The target is a protein from Algoriphagus containing an HPt (histidine phosphotransfer) domain. Its binding site is mostly helical, with hydrophobic side chains among charged ones and a short loop contributing a lysine and an asparagine.

Target sequence: MKIKMDAIETPSLQYLHSLAKGNGQFENKIIKVLIKELPYEFKDYQKAIKSKNYFLASESVHKIKHKIAFFQMKNAYSIAEAHELSLREGQLIYQGEFLEIVTKIINFLSDCMD

The starting design was a 78-residue minibinder that met this site with two helices: NNMSPEEIELRRELALAFAMVEEAKEELKAPASGEDYSAATAILALGKKFMRIVIAELDEVLGGPQAGLDVFLEIASA

Folding the sequences together gives this model.
Amino acid sequence: MKIKMDAIETPSLQYLHSLAKGNGQFENKIIKVLIKELPYEFKDYQKAIKSKNYFLASESVHKIKHKIAFFQMKNAYSIAEAHELSLREGQLIYQGEFLEIVTKIINFLSDCMD
Amino acid sequence: NNMSPEEIELRRELALAFAMVEEAKEELKAPASGEDYSAATAILALGKKFMRIVIAELDEVLGGPQAGLDVFLEIASA
Repeated sequence: MKIKMDAIETPSLQYLHSLAKGNGQFENKIIKVLIKELPYEFKDYQKAIKSKNYFLASESVHKIKHKIAFFQMKNAYSIAEAHELSLREGQLIYQGEFLEIVTKIINFLSDCMD
Repeated sequence: NNMSPEEIELRRELALAFAMVEEAKEELKAPASGEDYSAATAILALGKKFMRIVIAELDEVLGGPQAGLDVFLEIASA
């Protein structure tokens, strides 16, 4: 069964803010790590897809899925989980949705740094 | 208090990272869903990463290769 993406949720920093318990410097450290790591993980994913190495692509999705969890995007997380599993079966069913999700998060984080 | 503002802040950050790890471990004992399990797993990994980062920063600030670990052991035993 394919999970449908009705609409990509808006990312929220509220969860990260609560983890930092009001410490702005710690919250900024978390955001900086996400800004640094997420684009590289996505590039690794894209490289693996281009090489048709779907196991390696699923490993990149696994890492990215964990980061999606920080942005309170429940449907996006479910799509990433389904994409991870379907890639292990050699299927690209959720590739388009996953691209949209990650791109939206990267753009959101880029705007936070401005 | 003779501690520098930088050391005070790093000690707070280390305590926060440790709390993230400990709260995630508690959640992993009985997660309500697969999503809650994954979220707790992500928080555990993030907390461990930041403990390492802040320990290294404390080594720099305090001028010793074990200084950050000593601060961590102090916090963890409190």

Every structure and outcome here was computed rather than measured, so the effects are plausible but untested predictions. Each mutant was made from the current lead, the best design up to that point.

## Mutant 1: S38V and E57D

Following S38V and E57D, the binder was predicted to bind far more weakly than the starting design, which remained the lead. On its second helix, S38 had hydrogen-bonded to the target's Y77, and E57 had formed a salt bridge with the target's K29. Valine lacks a hydroxyl and aspartate has a shorter reach, so either swap could have hurt, but the mutant could not be placed reliably on the target.

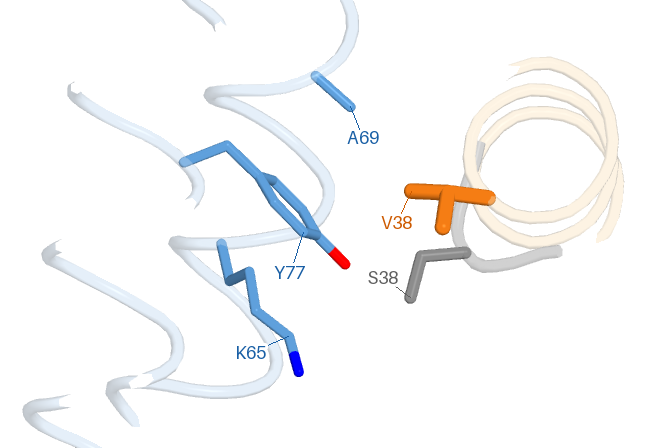
S38V beside target residues K65, A69 and Y77, with the old side chain in gray, the new one in orange and the target's residues in blue. Only one of the repeated predictions is pictured each time, with dashes for its possible hydrogen bonds; the text follows the consensus of the predictions, so the two can differ.

## Mutant 2: E23P and F50W

Carrying E23P and F50W, the binder formed a far weaker predicted interaction, with no dependable binding geometry. E23 had paired with the target's K21, while F50 had nestled against target residues F26, K29, I30 and V33. Proline may have disrupted the first helix, or tryptophan may have been too bulky.

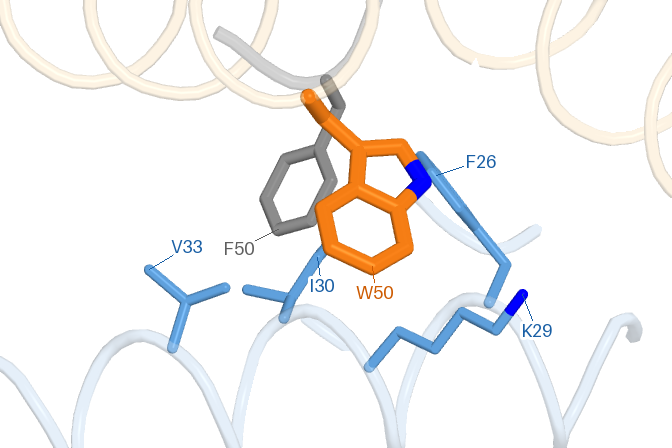
F50W among the target's F26, K29, I30 and V33.

## Mutant 3: I43F

Predicted affinity for the I43F variant fell steeply. I43, on the second helix, had rested against the target's Y15 and L19. A rigid aromatic ring may not fit there, although the modelled complex was too uncertain to show why.

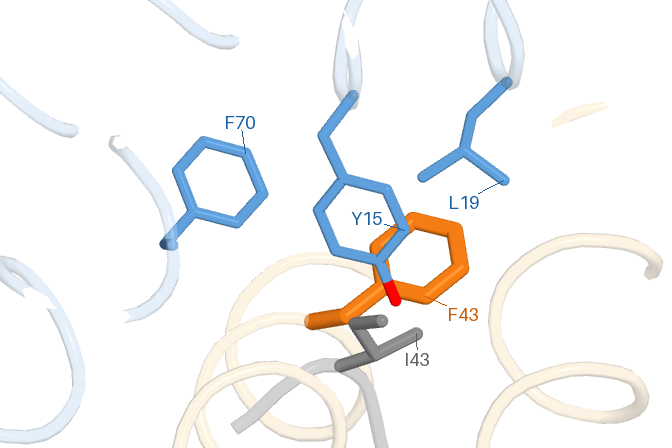
I43F near the target's Y15, L19 and F70.

## Mutant 4: F50L

For predicted binding, F50L was highly beneficial, and this mutant became the current lead. Leucine kept phenylalanine's contacts with the target's F26, K29 and I30 but no longer reached V33. A smaller, more flexible hydrophobic side chain probably let the helix settle more comfortably, even though the binder's E23 lost its salt bridge.

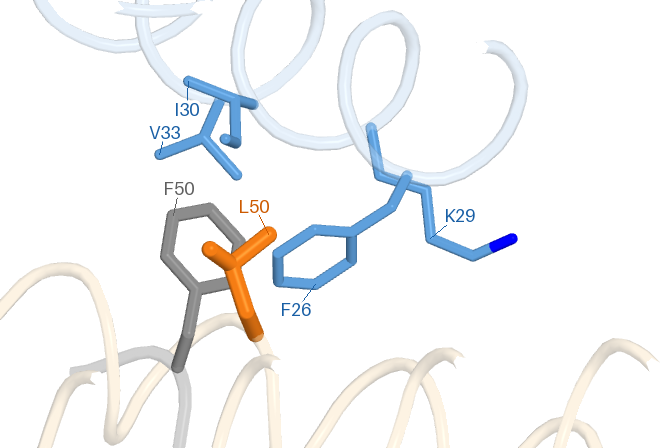
F50L among the target's F26, K29, I30 and V33.

## Mutant 5: E13F and L50W

After E13F and L50W, the binder was expected to bind much more weakly, and no trustworthy complex emerged. E13F removed the first-helix charge that had paired with the target's K29, while L50W put a large ring where leucine had met F26, K29 and I30. Tryptophan had now appeared in two poor mutants, though never alone.

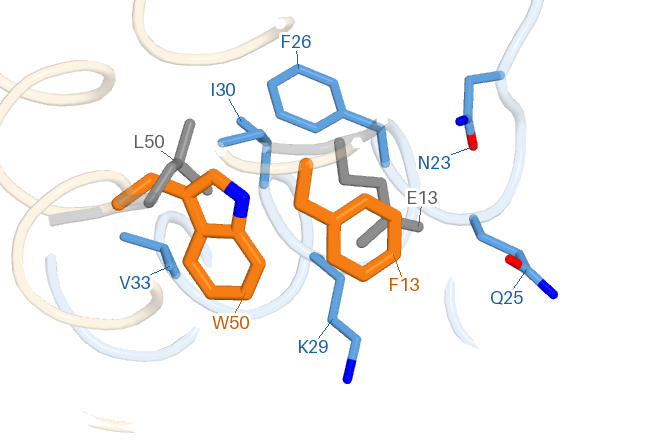
E13F and L50W near the target's Q25, F26, K29 and I30.

## Mutant 6: L16V and I43K

With L16V and I43K, the modelled interaction was stronger than the current lead's, and both swaps were kept. V16 still touched the target's K21 and F26, trading N23 for A20. I43 had by now only grazed the target's Y15 and F70, whereas K43 lay against L19, presumably using the hydrocarbon stretch of its side chain. The binder's E23 also regained its salt bridge. Neither swap can take sole credit.

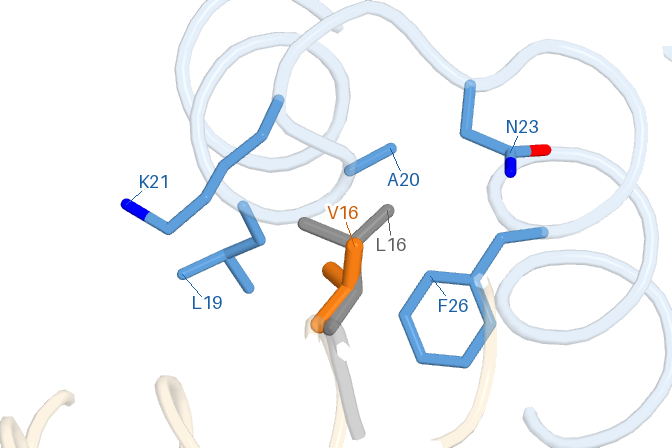
L16V beside the target's A20, K21, N23 and F26.

## Mutant 7: E9L and K43I

Predicted affinity dropped sharply for the variant with E9L and K43I. E9 had hydrogen-bonded to N23 in the target's loop, which leucine cannot do, and L9 only brushed Q25. I43 touched the target's Y15, L19 and F70, more than lysine had, so the lost polar contact is a tempting, if unproven, explanation.

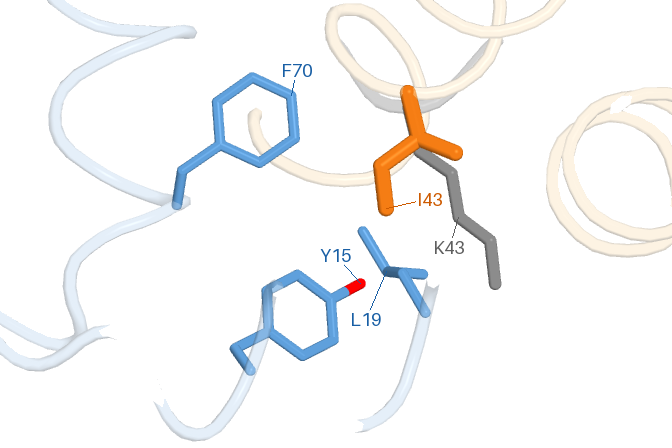
K43I near the target's Y15, L19 and F70.

## Mutant 8: E9Y and T41D

Together, E9Y and T41D were harmful to computed binding. Tyrosine, like leucine, lost the hydrogen bond to the target's N23 and hardly met Q25. D41 stayed against the target's H66, as threonine had. This again pointed to position 9, although the new charge at 41 may have contributed.

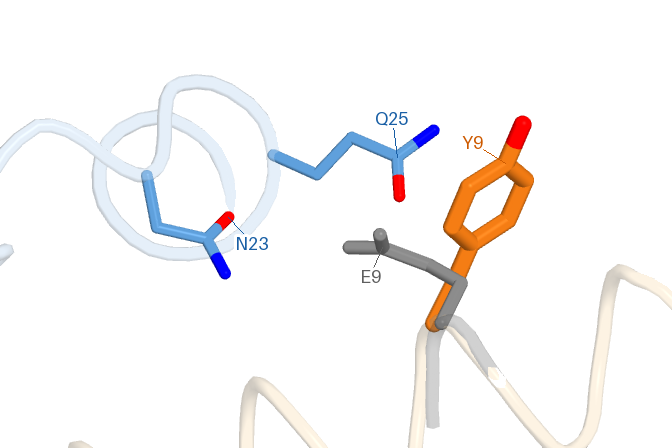
E9Y beside the target's N23 and Q25.

## Mutant 9: A42M and V54W

Following A42M and V54W, predicted binding was far weaker. Both larger side chains on the second helix added contacts, M42 with the target's K67 and W54 with its F26. Meanwhile, on the first helix, V16 lost the target's A20 and K21, and E9 lost Q25. Extra bulk on one helix may have levered the other away.

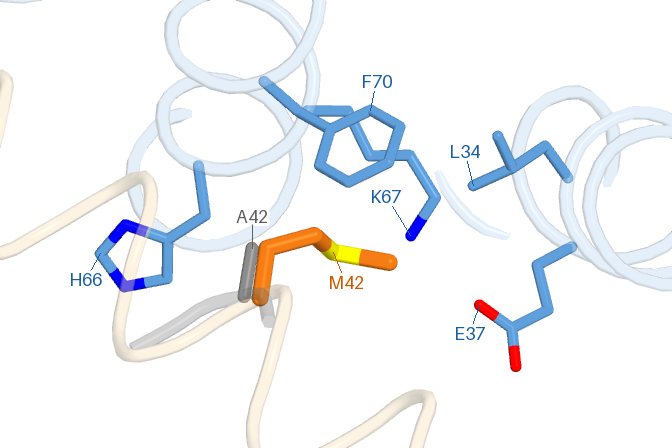
A42M among the target's H66, K67 and F70.

## Mutant 10: K49R

Carrying K49R, the binder made a weaker modelled interaction than the current lead. Arginine preserved lysine's salt bridge to the target's E37 but brought its positive charge close to the target's K67. That repulsion, along with contacts lost elsewhere, could explain the cost of a seemingly conservative swap.

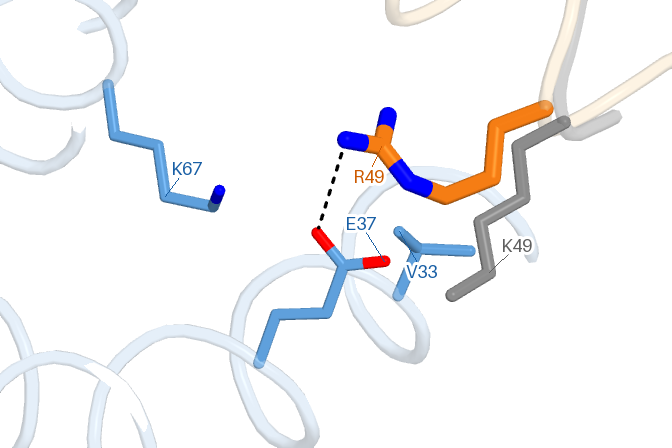
K49R near the target's V33, E37 and K67.

## Mutant 11: V16L and A39R

Predicted affinity rose with V16L and A39R, making this the current lead. A39 had scarcely reached the target, but arginine lay against its Y15, A69 and F70 and hydrogen-bonded to the A69 backbone. Position 16 returned to leucine, touching the target's N23 instead of A20. Arginine's reach seems the likelier cause, though it was not tested alone.

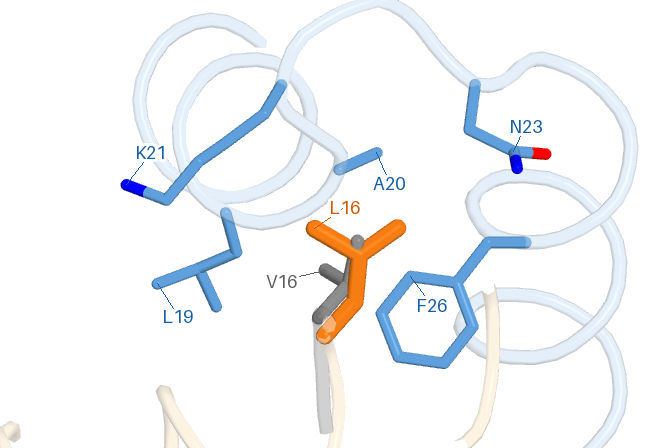
V16L beside the target's A20, K21, N23 and F26.

## Mutant 12: E35H and K49Y

For predicted binding, E35H and K49Y made little difference, and neither was kept. E35 had touched the target's Y77, and histidine added contacts with K74 and A69, including a backbone hydrogen bond. Y49 stayed against the target's V33 but gave up the E37 salt bridge, and the binder's R39 lost its hydrogen bond. Gains and losses may have cancelled.

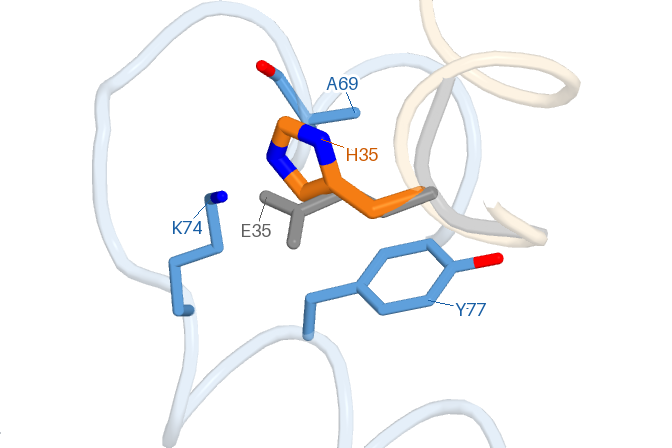
E35H near the target's A69, K74 and Y77.

## Mutant 13: E23Y and T41Y

After E23Y and T41Y, the binder was expected to bind about as strongly as before, so the lead stood. Y23 made no lasting contact in place of the salt bridge to the target's K21, while Y41 leaned on the target's H66 as threonine had. That bridge may therefore be dispensable.

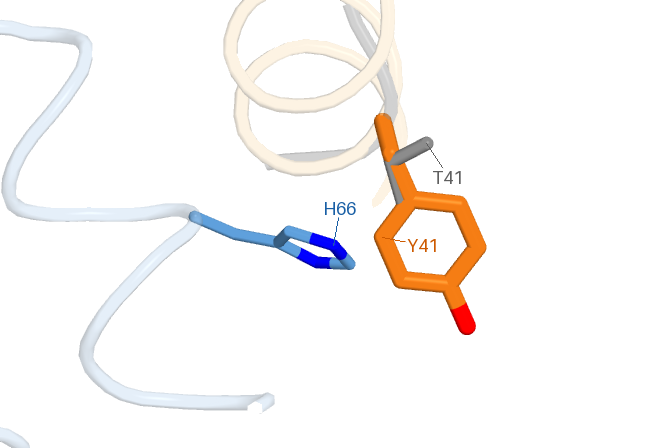
T41Y beside the target's H66.

## Mutant 14: L46Q

With L46Q, the computed interaction roughly matched the current lead's, and leucine stayed. L46 had sat against the target's I30, V33 and F70, whereas glutamine touched L34 and F70 and hydrogen-bonded to E37. The polar bond may have made up for lost hydrophobic contact.

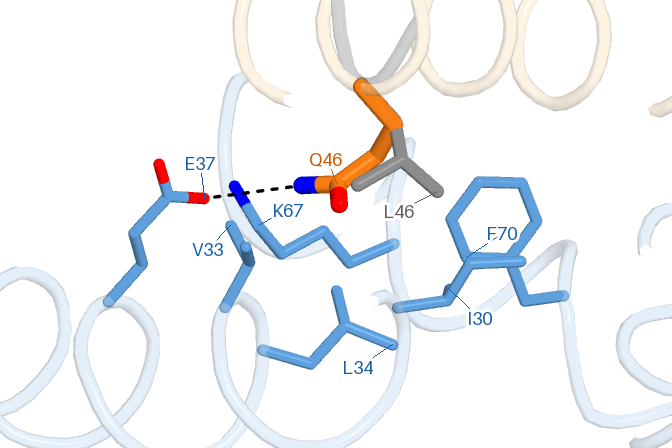
L46Q among the target's I30, V33, L34, E37 and F70.

## Mutant 15: E35R and L50R

Predicted affinity plunged for the variant with E35R and L50R, and its position on the target was uncertain. R50 put a charge where leucine had met the target's hydrophobic F26 and I30, next to the positive K29. That seems a poor match, though reversing the charge at 35, beside the target's Y77, may also have mattered.

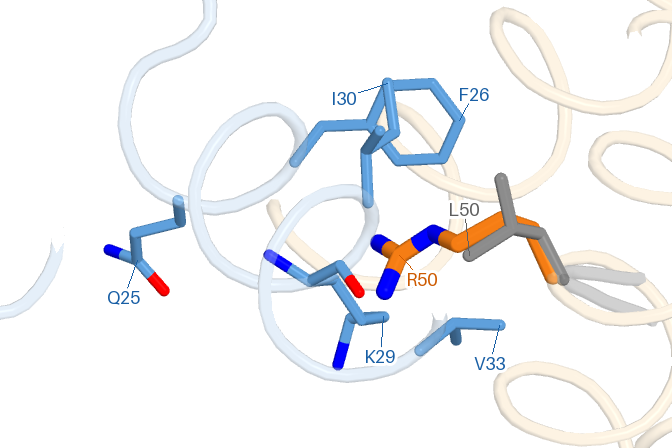
L50R laid onto the earlier design's pose, near the target's F26, K29 and I30.

## Mutant 16: E9Q and T41S

E9Q and T41S were essentially neutral for modelled binding and were not carried forward. Glutamine kept glutamate's hydrogen bond to the target's N23 and its contact with Q25. Serine replaced threonine's packing against the target's H66 with a hydrogen bond.

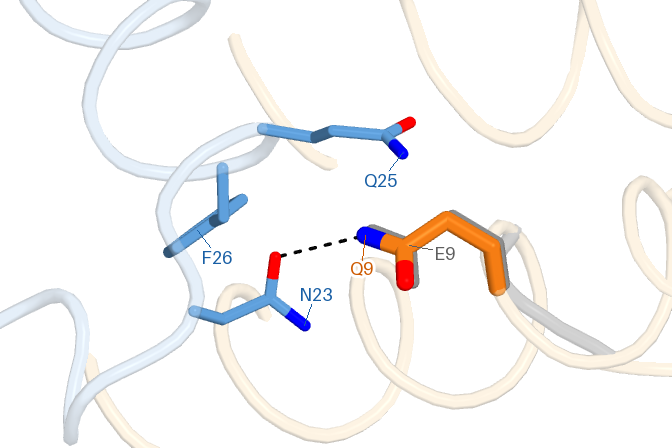
E9Q beside the target's N23, Q25 and F26.

## Mutant 17: E9Q and I55V

Following E9Q and I55V, predicted binding was about as strong as before, leaving the lead unchanged. Neither side chain at 55 consistently touched the target, and Q9 again bonded to the target's N23. This suggests that hydrogen bonding mattered more than charge at position 9.

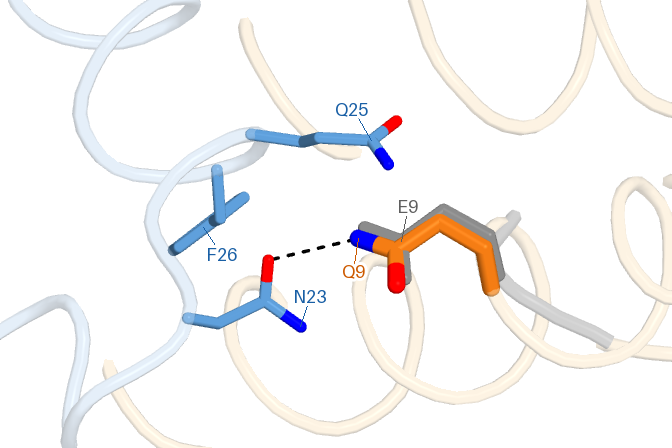
E9Q with target residues N23, Q25 and F26.

## The final design

The best design overall was mutant 11, predicted to bind far better than the start. It carried A39R, I43K and F50L, with position 16 back at leucine.

Final sequence: NNMSPEEIELRRELALAFAMVEEAKEELKAPASGEDYSRATAKLALGKKLMRIVIAELDEVLGGPQAGLDVFLEIASA

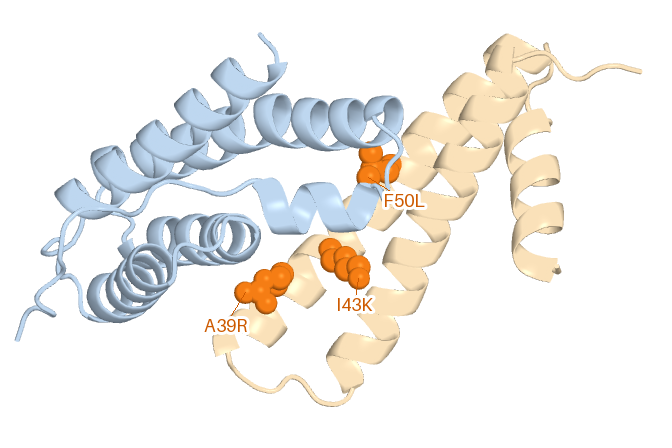
The final complex, with the target in pale blue, the binder in pale orange and the side chains that differ from the start as orange spheres.

## What this target wants

The predictions favor moderately sized hydrophobic side chains around the target's F26 and I30. The clearest case is binder position 50, where leucine far outperformed phenylalanine. Leucine or valine served at 16, and position 46 accepted leucine or a hydrogen-bonding glutamine. Near the target's Y15, L19 and F70, the favored design used long, flexible, positive side chains, R39 and K43, though each arrived with another swap.

Around that core, the predictions favor glutamate or glutamine at 9 to bond with the target's N23, and lysine over arginine at 49, opposite its E37. The best design also retained E13 and E57 against the target's K29, and S38 against its Y77, although none was tested alone. Binder positions 23 and 41 appeared more forgiving.

The predictions argue against phenylalanine at 43 and, less certainly because the swaps came in pairs, against tryptophan or arginine at 50, leucine or tyrosine at 9, extra bulk at 42 and 54, and proline within the first helix.